Notes on a Binder for a DUF4842 Domain Protein

The target is a DUF4842 domain-containing protein from Bacteria.

Target sequence: MRSFAQIDENNIVVNVAIFEDGLTPVDLGWSGWYETADNIRKNVAGPGSTFVPTADGYPLGLFHEPSPHNGWVLDANYDWQPPADKPYPEGFGEEGGTAWKWDDVMEDWFELTPIPEPE

Starting binder sequence: SEIKTVFLYTSNPYAISEEEIEKLKKELKKRGIYLVIIGVNNQESDKEEFEKLFEELASSSGILFFLN

Folding the sequences together gives this model.
């Protein structure tokens, strides 16, 4: 099975199709479809993903999702990052570490208060 | 011959133009391909338009599902 994403005139993915091996969109007369999978064009595409036709390290182009959070930016590798003045807190994502969440209204990190275990 | 399937995931019932639909019907029939149309993130108001899209393609064999 091979997956392909169709882009519109603004390079936004509008459709995804899955083809059995031995078929491609060209076989159906379809144009504007680009293969997407793990290790093909960086990220798996879905509706609303953006296609970047050419990028350093990605001669076939790449897909990236819409920003997951207000205030976030794409880095040079087309990965979403917090803005440079509000980097990931130290220990973010570590087991047993302080829990942090991004506040889309404040456009900043806030520390999650541990919820007491019920007794 | 072996039957081949294509799965189309779409949130937009108008994503395939009428010209593209006619070309698609010819290729599906010519090659004996089943087209499965899967509506995703669809509003109830869009279901009628998805059913129209499926009806346009029905002669090529296909199945319509909604995932919302």
């Amino acid at each position: 099975m091979r997956s392909f994403a169709q882009i519109d005139e603004n390079n936004i993915v509008v459709n995804v199709a899955i083809f059995e091996d031995g078929l491609t969109p060209v076989d159906l007369g379809w144009s504007g479809w680009y293969e997407t999978a793990d290790n093909i064009r960086k990220n798996v595409a879905g509706p609303g993903s953006t296609f970047v036709p050419t990028a350093d390290g990605y001669p076939l182009g790449l897909f990236h999702e819409p920003s997951p959070h207000n205030g976030w930016v794409l880095d040079a590798n087309y990965d979403w990052q917090p803005p440079a003045d509000k980097p990931y807190p130290e220990g973010f994502g570590e087991e047993g570490g302080t829990a942090w969440k991004w506040d889309d209204v404040m456009e900043d990190w806030f520390e999650l208060t541990p919820i007491p275990e019920p007794e | 011959s072996e039957i081949k399937t294509v799965f189309l995931y779409t949130s937009n019932p108008y994503a395939i133009s009428e010209e593209e639909i006619e070309k698609l019907k010819k290729e599906l029939k010519k090659r004996g391909i089943y087209l499965v149309i899967i509506g995703v993130n669809n509003q109830e108001s869009d279901k009628e338009e998805f059913e129209k899209l499926f009806e346009e393609l029905a002669s090529s064999s296909g199945i319509l599902f909604f995932l919302n």

No measured affinities stand behind anything below: the structures and the binding outcomes alike are computed predictions.

The first variant makes two replacements in the starting binder, which serves as the first baseline: alanine in place of Phe7 and glutamate in place of Ala15. Phe7 sits on the binder's first strand, where its backbone hydrogen-bonds with the backbone of the target's Ile18 and its ring lies against that same residue. Ala15, in the loop after the strand, only grazes the target's Asn15. The double replacement in the binder is expected to lower affinity for the target. The model finds no settled placement for the altered binder, so new contacts cannot be read. Alanine takes away nearly all of the nonpolar surface that Phe7 offers Ile18, which may explain part of the drop, but the glutamate could contribute too. The baseline stays as it was.

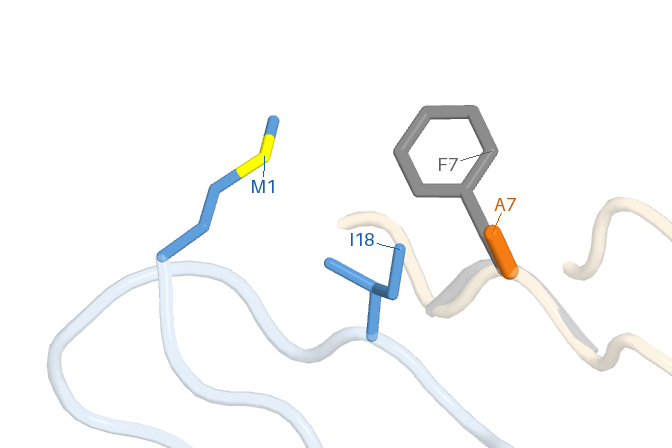
Alanine in place of Phe7, with the old side chain in gray, the new one in orange, and the target's Met1 and Ile18 in blue. Here and below, any dashes link polar atoms that lie close in one sampled model; the text goes by what most predictions agree on, which may be fewer bonds.

The next variant puts valine in place of Ile3 and leucine in place of Phe7. Ile3 lies just ahead of the first strand and makes only slight contact with the target's Glu20; Phe7 has the pairing and packing at Ile18 already described. Our calculations indicate that this pair of replacements disfavors complex formation with the target. Again no reliable pose emerges. Leucine is nonpolar but lacks the aromatic ring, and that loss is a plausible cause, though the valine cannot be cleared. The baseline is unchanged.

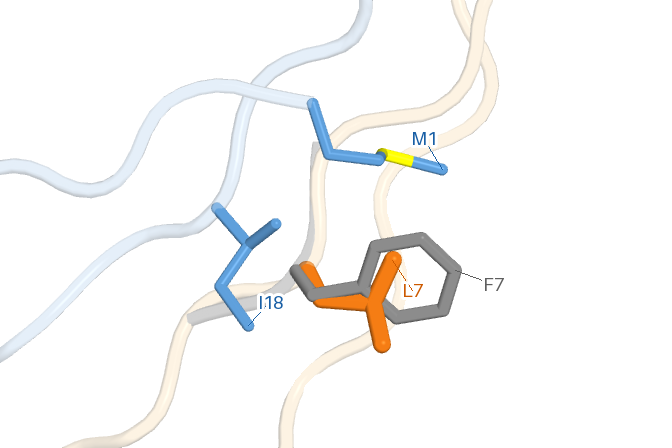
Leucine in place of Phe7, near the target's Met1 and Ile18.

Attention moves to the first helix, with valine in place of Leu24. In the baseline, Leu24 rests against the target's Trp30. When you put this valine into the binder, predicted affinity for the target falls. The variant's position on the target is uncertain, so its contacts are unknown. Valine is the smaller side chain and probably covers less of the tryptophan. Leu24 is kept.

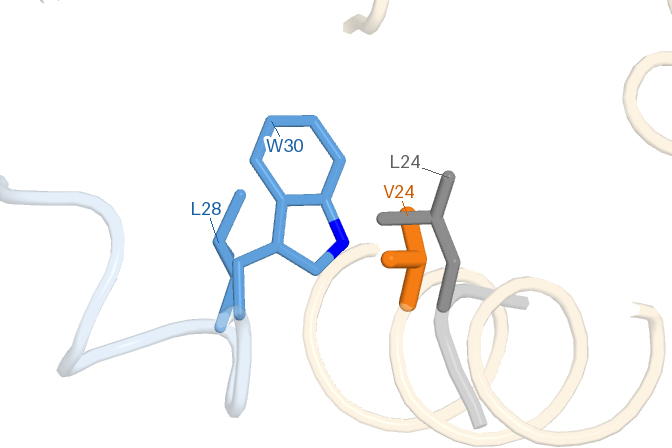
Valine in place of Leu24, near the target's Leu28 and Trp30.

Back on the first strand, methionine replaces Lys4, whose side chain lies along the target's Leu23. Methionine in place of Lys4 is predicted to be unfavorable for binding. No dependable pose comes with it. Methionine can still offer nonpolar surface to a leucine, but it has no positive charge, and the target's acidic Glu20 and Asp21 are close by; losing that charge is the likelier problem. Lys4 remains in the baseline.

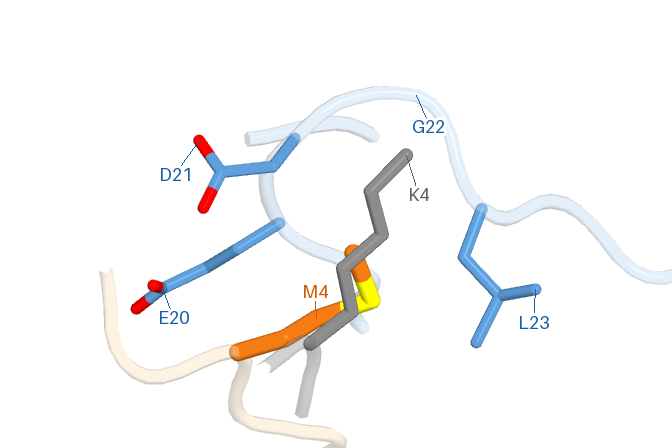
Methionine in place of Lys4, near the target's Glu20, Asp21, Gly22 and Leu23.

On the first helix, phenylalanine now takes the place of Glu27, which brushes the target's Asp27 and Leu28 without a firm contact to either. Phenylalanine in the binder is expected to lower affinity for the target. The computed complex is not well defined, so it shows no replacement contacts. Glutamate beside an aspartate is hardly an ideal match of charges, yet removing it this way does not help; the bulk of the ring may be hard to fit here. The baseline stands.

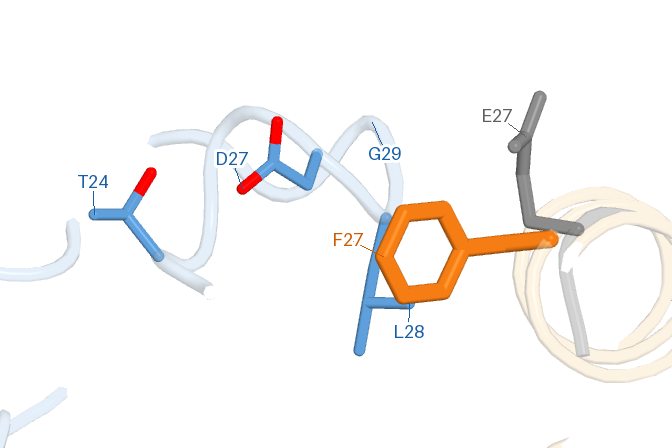
Phenylalanine in place of Glu27, laid onto the earlier design's pose, near the target's Thr24, Asp27, Leu28 and Gly29.

The following variant changes the loop after the first strand at two points: alanine in place of Ser11 and isoleucine in place of Ala15. Ser11 has no steady contact with the target, and Ala15 only grazes the target's Asn15. Our calculations indicate that this pair strongly favors complex formation with the target. Ile15 now packs against Asn15, and Ala11 touches it lightly. Elsewhere, Lys4 gains packing on the target's Glu20 and a side-chain hydrogen bond to the backbone of Asp21. The larger nonpolar side chain at position 15 probably helps by covering more surface, but the two replacements are not separated. Both are carried forward, and this variant becomes the baseline.

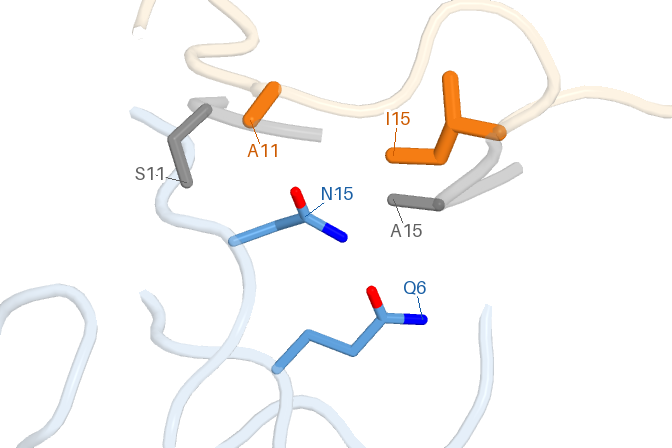
Alanine in place of Ser11 and isoleucine in place of Ala15, near the target's Gln6 and Asn15.

One residue further along the loop, phenylalanine replaces Ile16, which has no steady contact with the target. When you put this phenylalanine into the binder, predicted affinity for the target rises. Phe16 packs on the target's Trp30, while Lys4 loses its packing on Glu20. An aromatic ring is a natural partner for a tryptophan, and since this is the only replacement, the predicted gain belongs to it. Phe16 is carried forward into a new baseline.

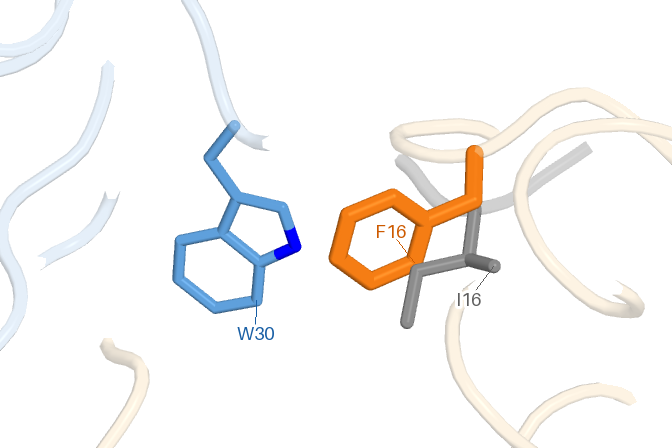
Phenylalanine in place of Ile16, near the target's Trp30.

Next comes lysine in place of Arg31, near the end of the first helix. Arg31 packs on the target's Asp27, forms a salt bridge with it, and hydrogen-bonds through its side chain to that residue's backbone. Lysine in place of Arg31 is predicted to be neutral for binding. Lys31 keeps the hydrogen bond but loses the packing and the salt bridge. Small shifts accompany it: Lys4 regains packing on Glu20, Val6 reaches the target's Leu28 and Tyr9 its Val16, while Thr5 no longer packs on Glu20. Lysine is also positively charged, which probably suffices beside an aspartate. With no clear gain, the baseline keeps arginine.

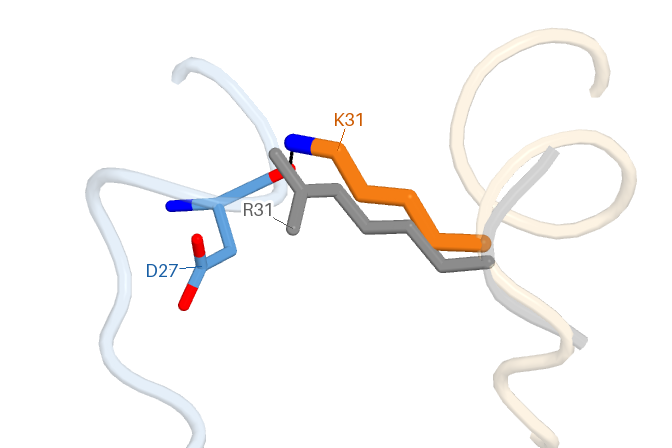
Lysine in place of Arg31, near the target's Asp27.

The same lysine in place of Arg31 is then combined with tryptophan in place of Leu24. In the current baseline, Leu24 packs on both Leu28 and Trp30 of the target. The combination in the binder is expected to lower affinity for the target sharply. Trp24 still packs on Trp30 but no longer on Leu28, and Lys31 stays at Asp27 without the salt bridge. The loop suffers as well: Phe16 loses Trp30, and Ile15 exchanges Asn15 for the target's Val14. Leu8 also leaves Trp30, while Val6 reaches it and Ile33 gains Leu28. Because the lysine alone is neutral against this same baseline, suspicion falls on the tryptophan, perhaps too large for its site. Neither replacement is kept.

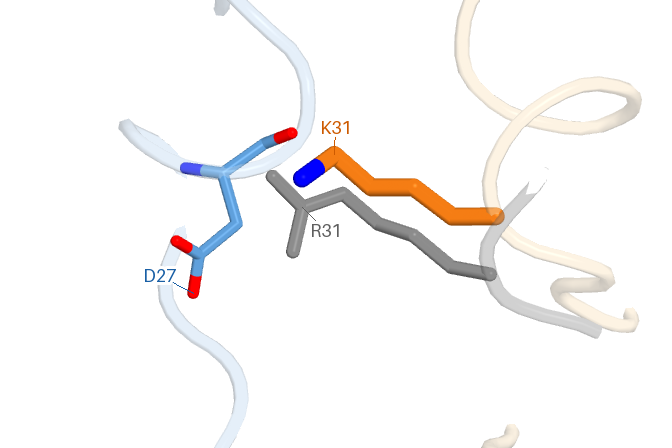
Lysine in place of Arg31, from the variant that also carries tryptophan at position 24, near the target's Asp27.

Lysine in place of Arg31 appears once more, now with serine in place of Gln43, a loop residue with no steady contact with the target. Our calculations indicate that this pair is neutral toward complex formation with the target. Lys31 holds both the salt bridge with Asp27 and the hydrogen bond to its backbone, though not the packing; Ser43 stays free of the target, and Val6 gains Leu28. The result agrees with the idea that a positive charge matters more here than the choice between arginine and lysine. The baseline does not change.

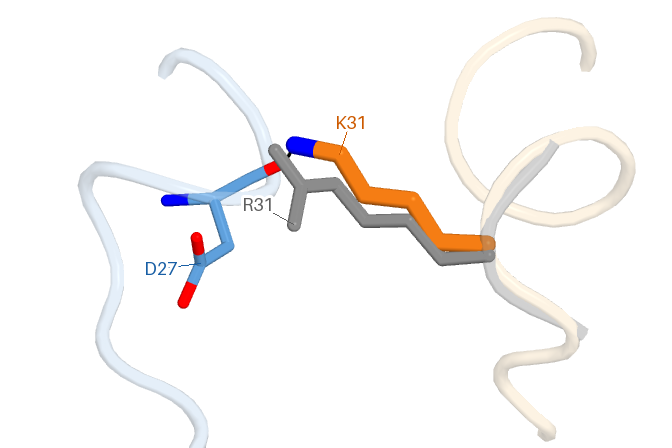
Lysine in place of Arg31, from the variant that also carries serine at position 43, near the target's Asp27.

On the first strand, tryptophan replaces Val6 and isoleucine replaces Leu8. Val6 packs on the target's Phe19, and Leu8 lies against two of its tryptophans, Trp30 and Trp33. When you put this pair into the binder, predicted affinity for the target falls a long way. The model cannot settle on a placement, so no new contacts are available. Tryptophan is far larger than valine and may be too big for that site, but the isoleucine could share the blame. Val6 and Leu8 stay.

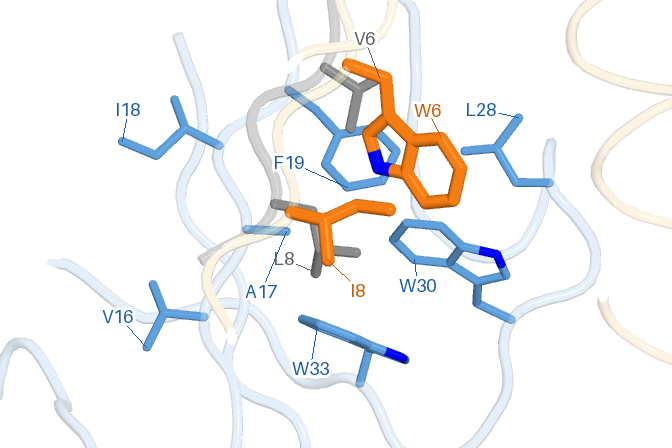
Tryptophan in place of Val6 and isoleucine in place of Leu8, laid onto the earlier design's pose, near the target's Phe19, Trp30 and Trp33.

Another paired variant places histidine at Ile15 and alanine at Glu27. Ile15 packs on the target's Asn15, and Glu27 now packs on its Leu28. Histidine in place of Ile15 together with alanine in place of Glu27 is predicted to be strongly unfavorable for binding. His15 packs on Val14 and makes a hydrogen bond from its own backbone to the target's Gln6, but the contact with Asn15 is gone. Ala27 still reaches Leu28. Leu8 loses Trp30, and Arg31 loses its hydrogen bond to Asp27, while Val6 gains Leu28. The more polar histidine may be a poor substitute for isoleucine, although the alanine's share is unknown. The baseline holds.

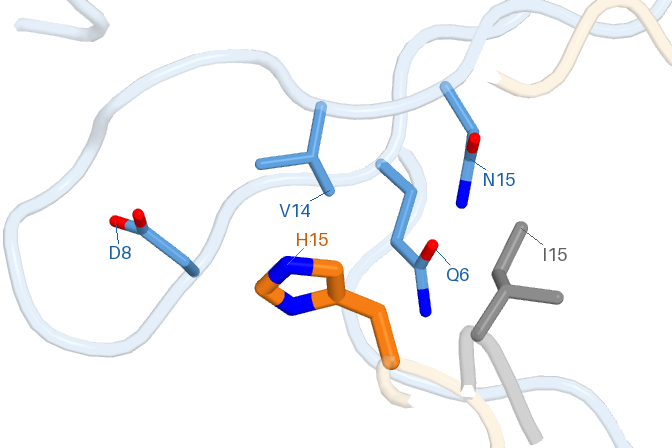
Histidine in place of Ile15, with the old binder laid onto the new pose, near the target's Gln6, Asp8, Val14 and Asn15.

Two replacements on the binder's third strand follow: alanine in place of Ile63 and glutamine in place of Leu67. Neither original residue has a steady contact with the target. The pair in the binder is expected to raise affinity for the target. Ala63 and Gln67 do not touch the target either, and no other contact changes are seen, so the contacts leave the gain unexplained. Nor can it be assigned to one replacement. Both are carried forward in the new baseline.

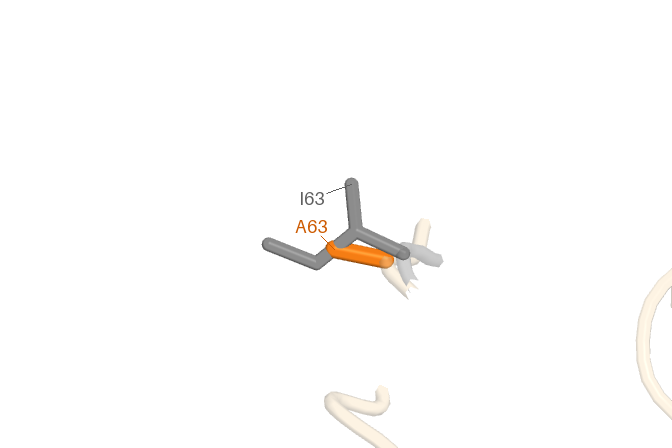
Alanine in place of Ile63, with no target residue close enough to be drawn.

Leucine in place of Phe7 returns, this time beside lysine in place of Arg31. Phe7 keeps its backbone pairing with Ile18 and its packing there; Arg31 packs on Asp27 and hydrogen-bonds to its backbone. Our calculations indicate that this pair disfavors complex formation with the target. Leu7 retains both the pairing and the packing, and Lys31 retains the hydrogen bond. Val6 gains Leu28, but the binder's Glu2 now sits near the target's Glu20, like charge facing like. Since the lysine is neutral in an earlier baseline, the lost aromatic ring at position 7 is the likelier cause. Phe7 stays.

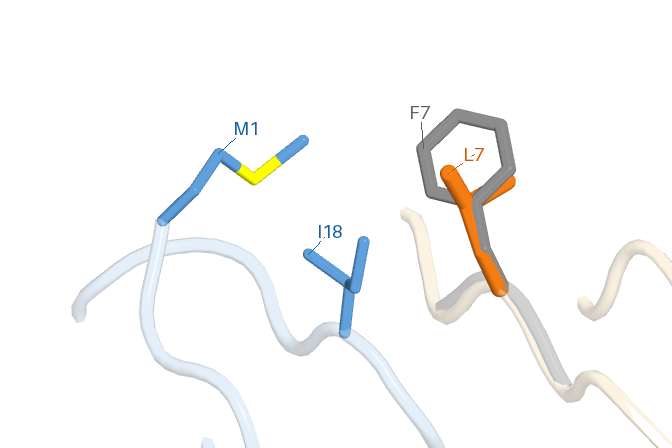
Leucine in place of Phe7, near the target's Met1 and Ile18.

In the loop, glutamine replaces Ile15 and leucine replaces Phe16. These residues pack on the target's Asn15 and Trp30, respectively. When you put both replacements into the binder, predicted affinity for the target falls steeply. Neither Gln15 nor Leu16 keeps a steady contact. The loss spreads: Leu8 leaves Trp30, and both Leu24 and Glu27 leave Leu28, despite new packing by Tyr9 on Val16 and Ile33 on Leu28. Glutamine is polar and leucine has no ring, so each plausibly weakens its site; the pair does not show which matters more. The baseline is retained.

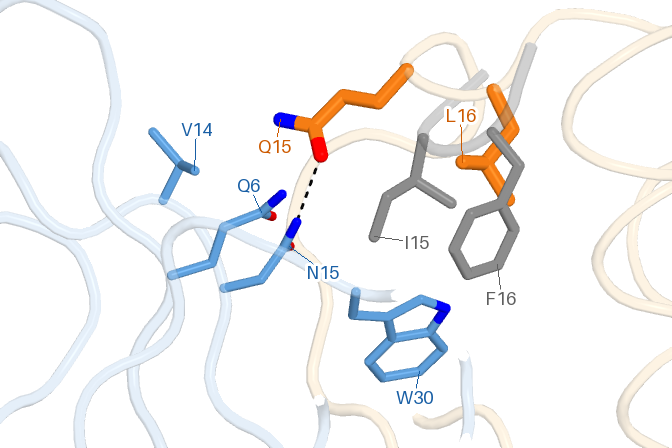
Glutamine in place of Ile15 and leucine in place of Phe16, near the target's Gln6, Val14, Asn15 and Trp30.

Valine in place of Thr5 and glutamate in place of Tyr9 come next, both on the first strand. Thr5 pairs through its backbone with Glu20 of the target. Tyr9 pairs through its backbone with Val16, and its side chain packs on Ile18. This pair is predicted to be unfavorable for binding. Val5 keeps all of its backbone hydrogen bonds, and Glu9 keeps its pairing but loses the packing on Ile18; Lys4 also loses its hydrogen bond to Asp21. A charged side chain is a poor match for nonpolar Ile18, so the glutamate is the likelier culprit, though this is not isolated. Neither replacement goes forward.

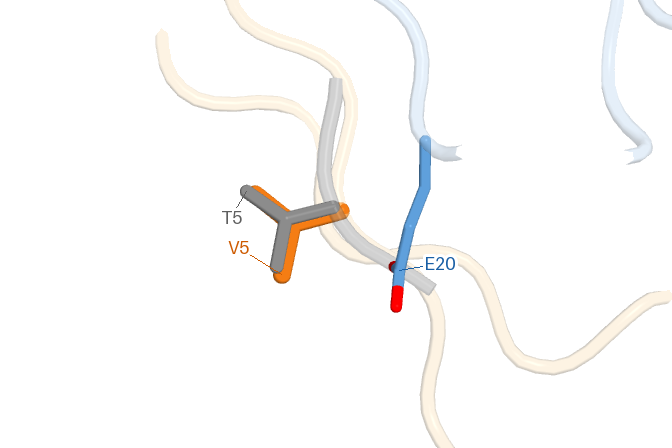
Valine in place of Thr5, near the target's Glu20.

Isoleucine then replaces Glu27, with asparagine in place of Gly32, a loop residue that has no steady contact with the target. Glu27 packs on the target's Leu28. The two replacements in the binder are expected to leave affinity for the target intact. Ile27 keeps the packing on Leu28, Asn32 remains out of contact, and Val6 gains Leu28. Arg31 trades its hydrogen bond to the backbone of Asp27 for a salt bridge with that residue. A nonpolar side chain can evidently serve beside Leu28 in the model, so the negative charge at position 27 seems dispensable. The baseline is not replaced.

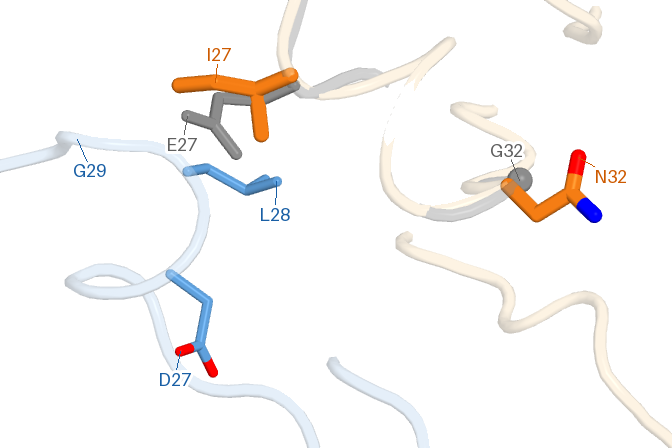
Isoleucine in place of Glu27 and asparagine in place of Gly32, near the target's Asp27, Leu28 and Gly29.

Valine in place of Ile3 is paired with glutamine in place of Leu8. Ile3 makes slight contact with Glu20, while Leu8 packs on Trp30 and Trp33. Our calculations indicate that this pair strongly disfavors complex formation with the target. No trustworthy pose is found. Polar glutamine is a weak partner for two tryptophans, which may account for much of the loss, but the valine changes at the same time. The baseline keeps Ile3 and Leu8.

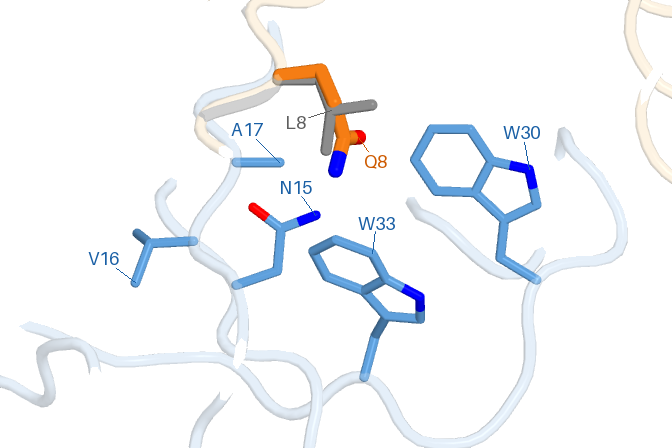
Glutamine in place of Leu8, near the target's Asn15, Val16, Ala17, Trp30 and Trp33.

The best design overall is therefore the baseline set by the third-strand pair. It differs from the starting binder by alanine at 11, isoleucine at 15, phenylalanine at 16, alanine at 63 and glutamine at 67, and its predicted binding is far better than the start's.

Best binder sequence: SEIKTVFLYTANPYIFSEEEIEKLKKELKKRGIYLVIIGVNNQESDKEEFEKLFEELASSSGALFFQN

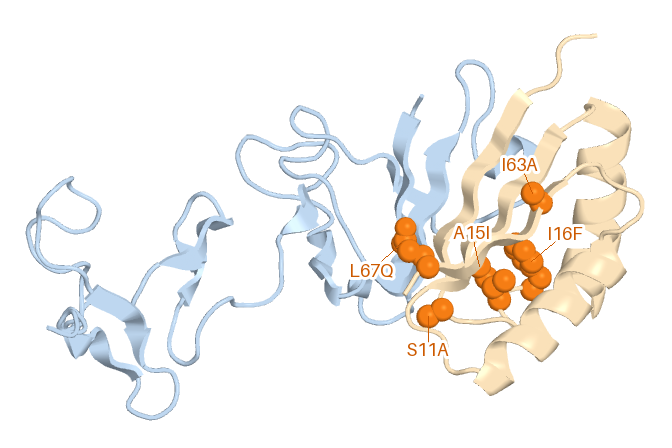
The whole complex, with the target in pale blue, the binder in pale orange, and the side chains that differ from the start as orange spheres.

Taken together, the predictions favor a binder whose first strand pairs with the target's own strand, with the backbones of Thr5, Phe7 and Tyr9 meeting Glu20, Ile18 and Val16. Pairing alone is not enough. Position 7 appears to want an aromatic ring against Ile18, since every variant without one does worse, always alongside a second change. Position 9 probably wants to avoid a charge, and position 8 favors leucine against Trp30 and Trp33, though both rest on paired replacements. Position 4 favors lysine near Glu20 and Asp21.

In the loop, a nonpolar side chain at 15 and an aromatic one at 16 are favored. The evidence is cleanest for phenylalanine at 16, which is tested alone; glutamate, histidine and glutamine at 15 all appear in losing pairs. On the helix, position 24 favors leucine, with valine too small and tryptophan probably too large. Position 31 needs a positive charge near Asp27, and arginine and lysine look interchangeable. Position 27 tolerates glutamate or isoleucine but not phenylalanine. The third-strand changes are worth keeping, with the caution that the contacts do not say why.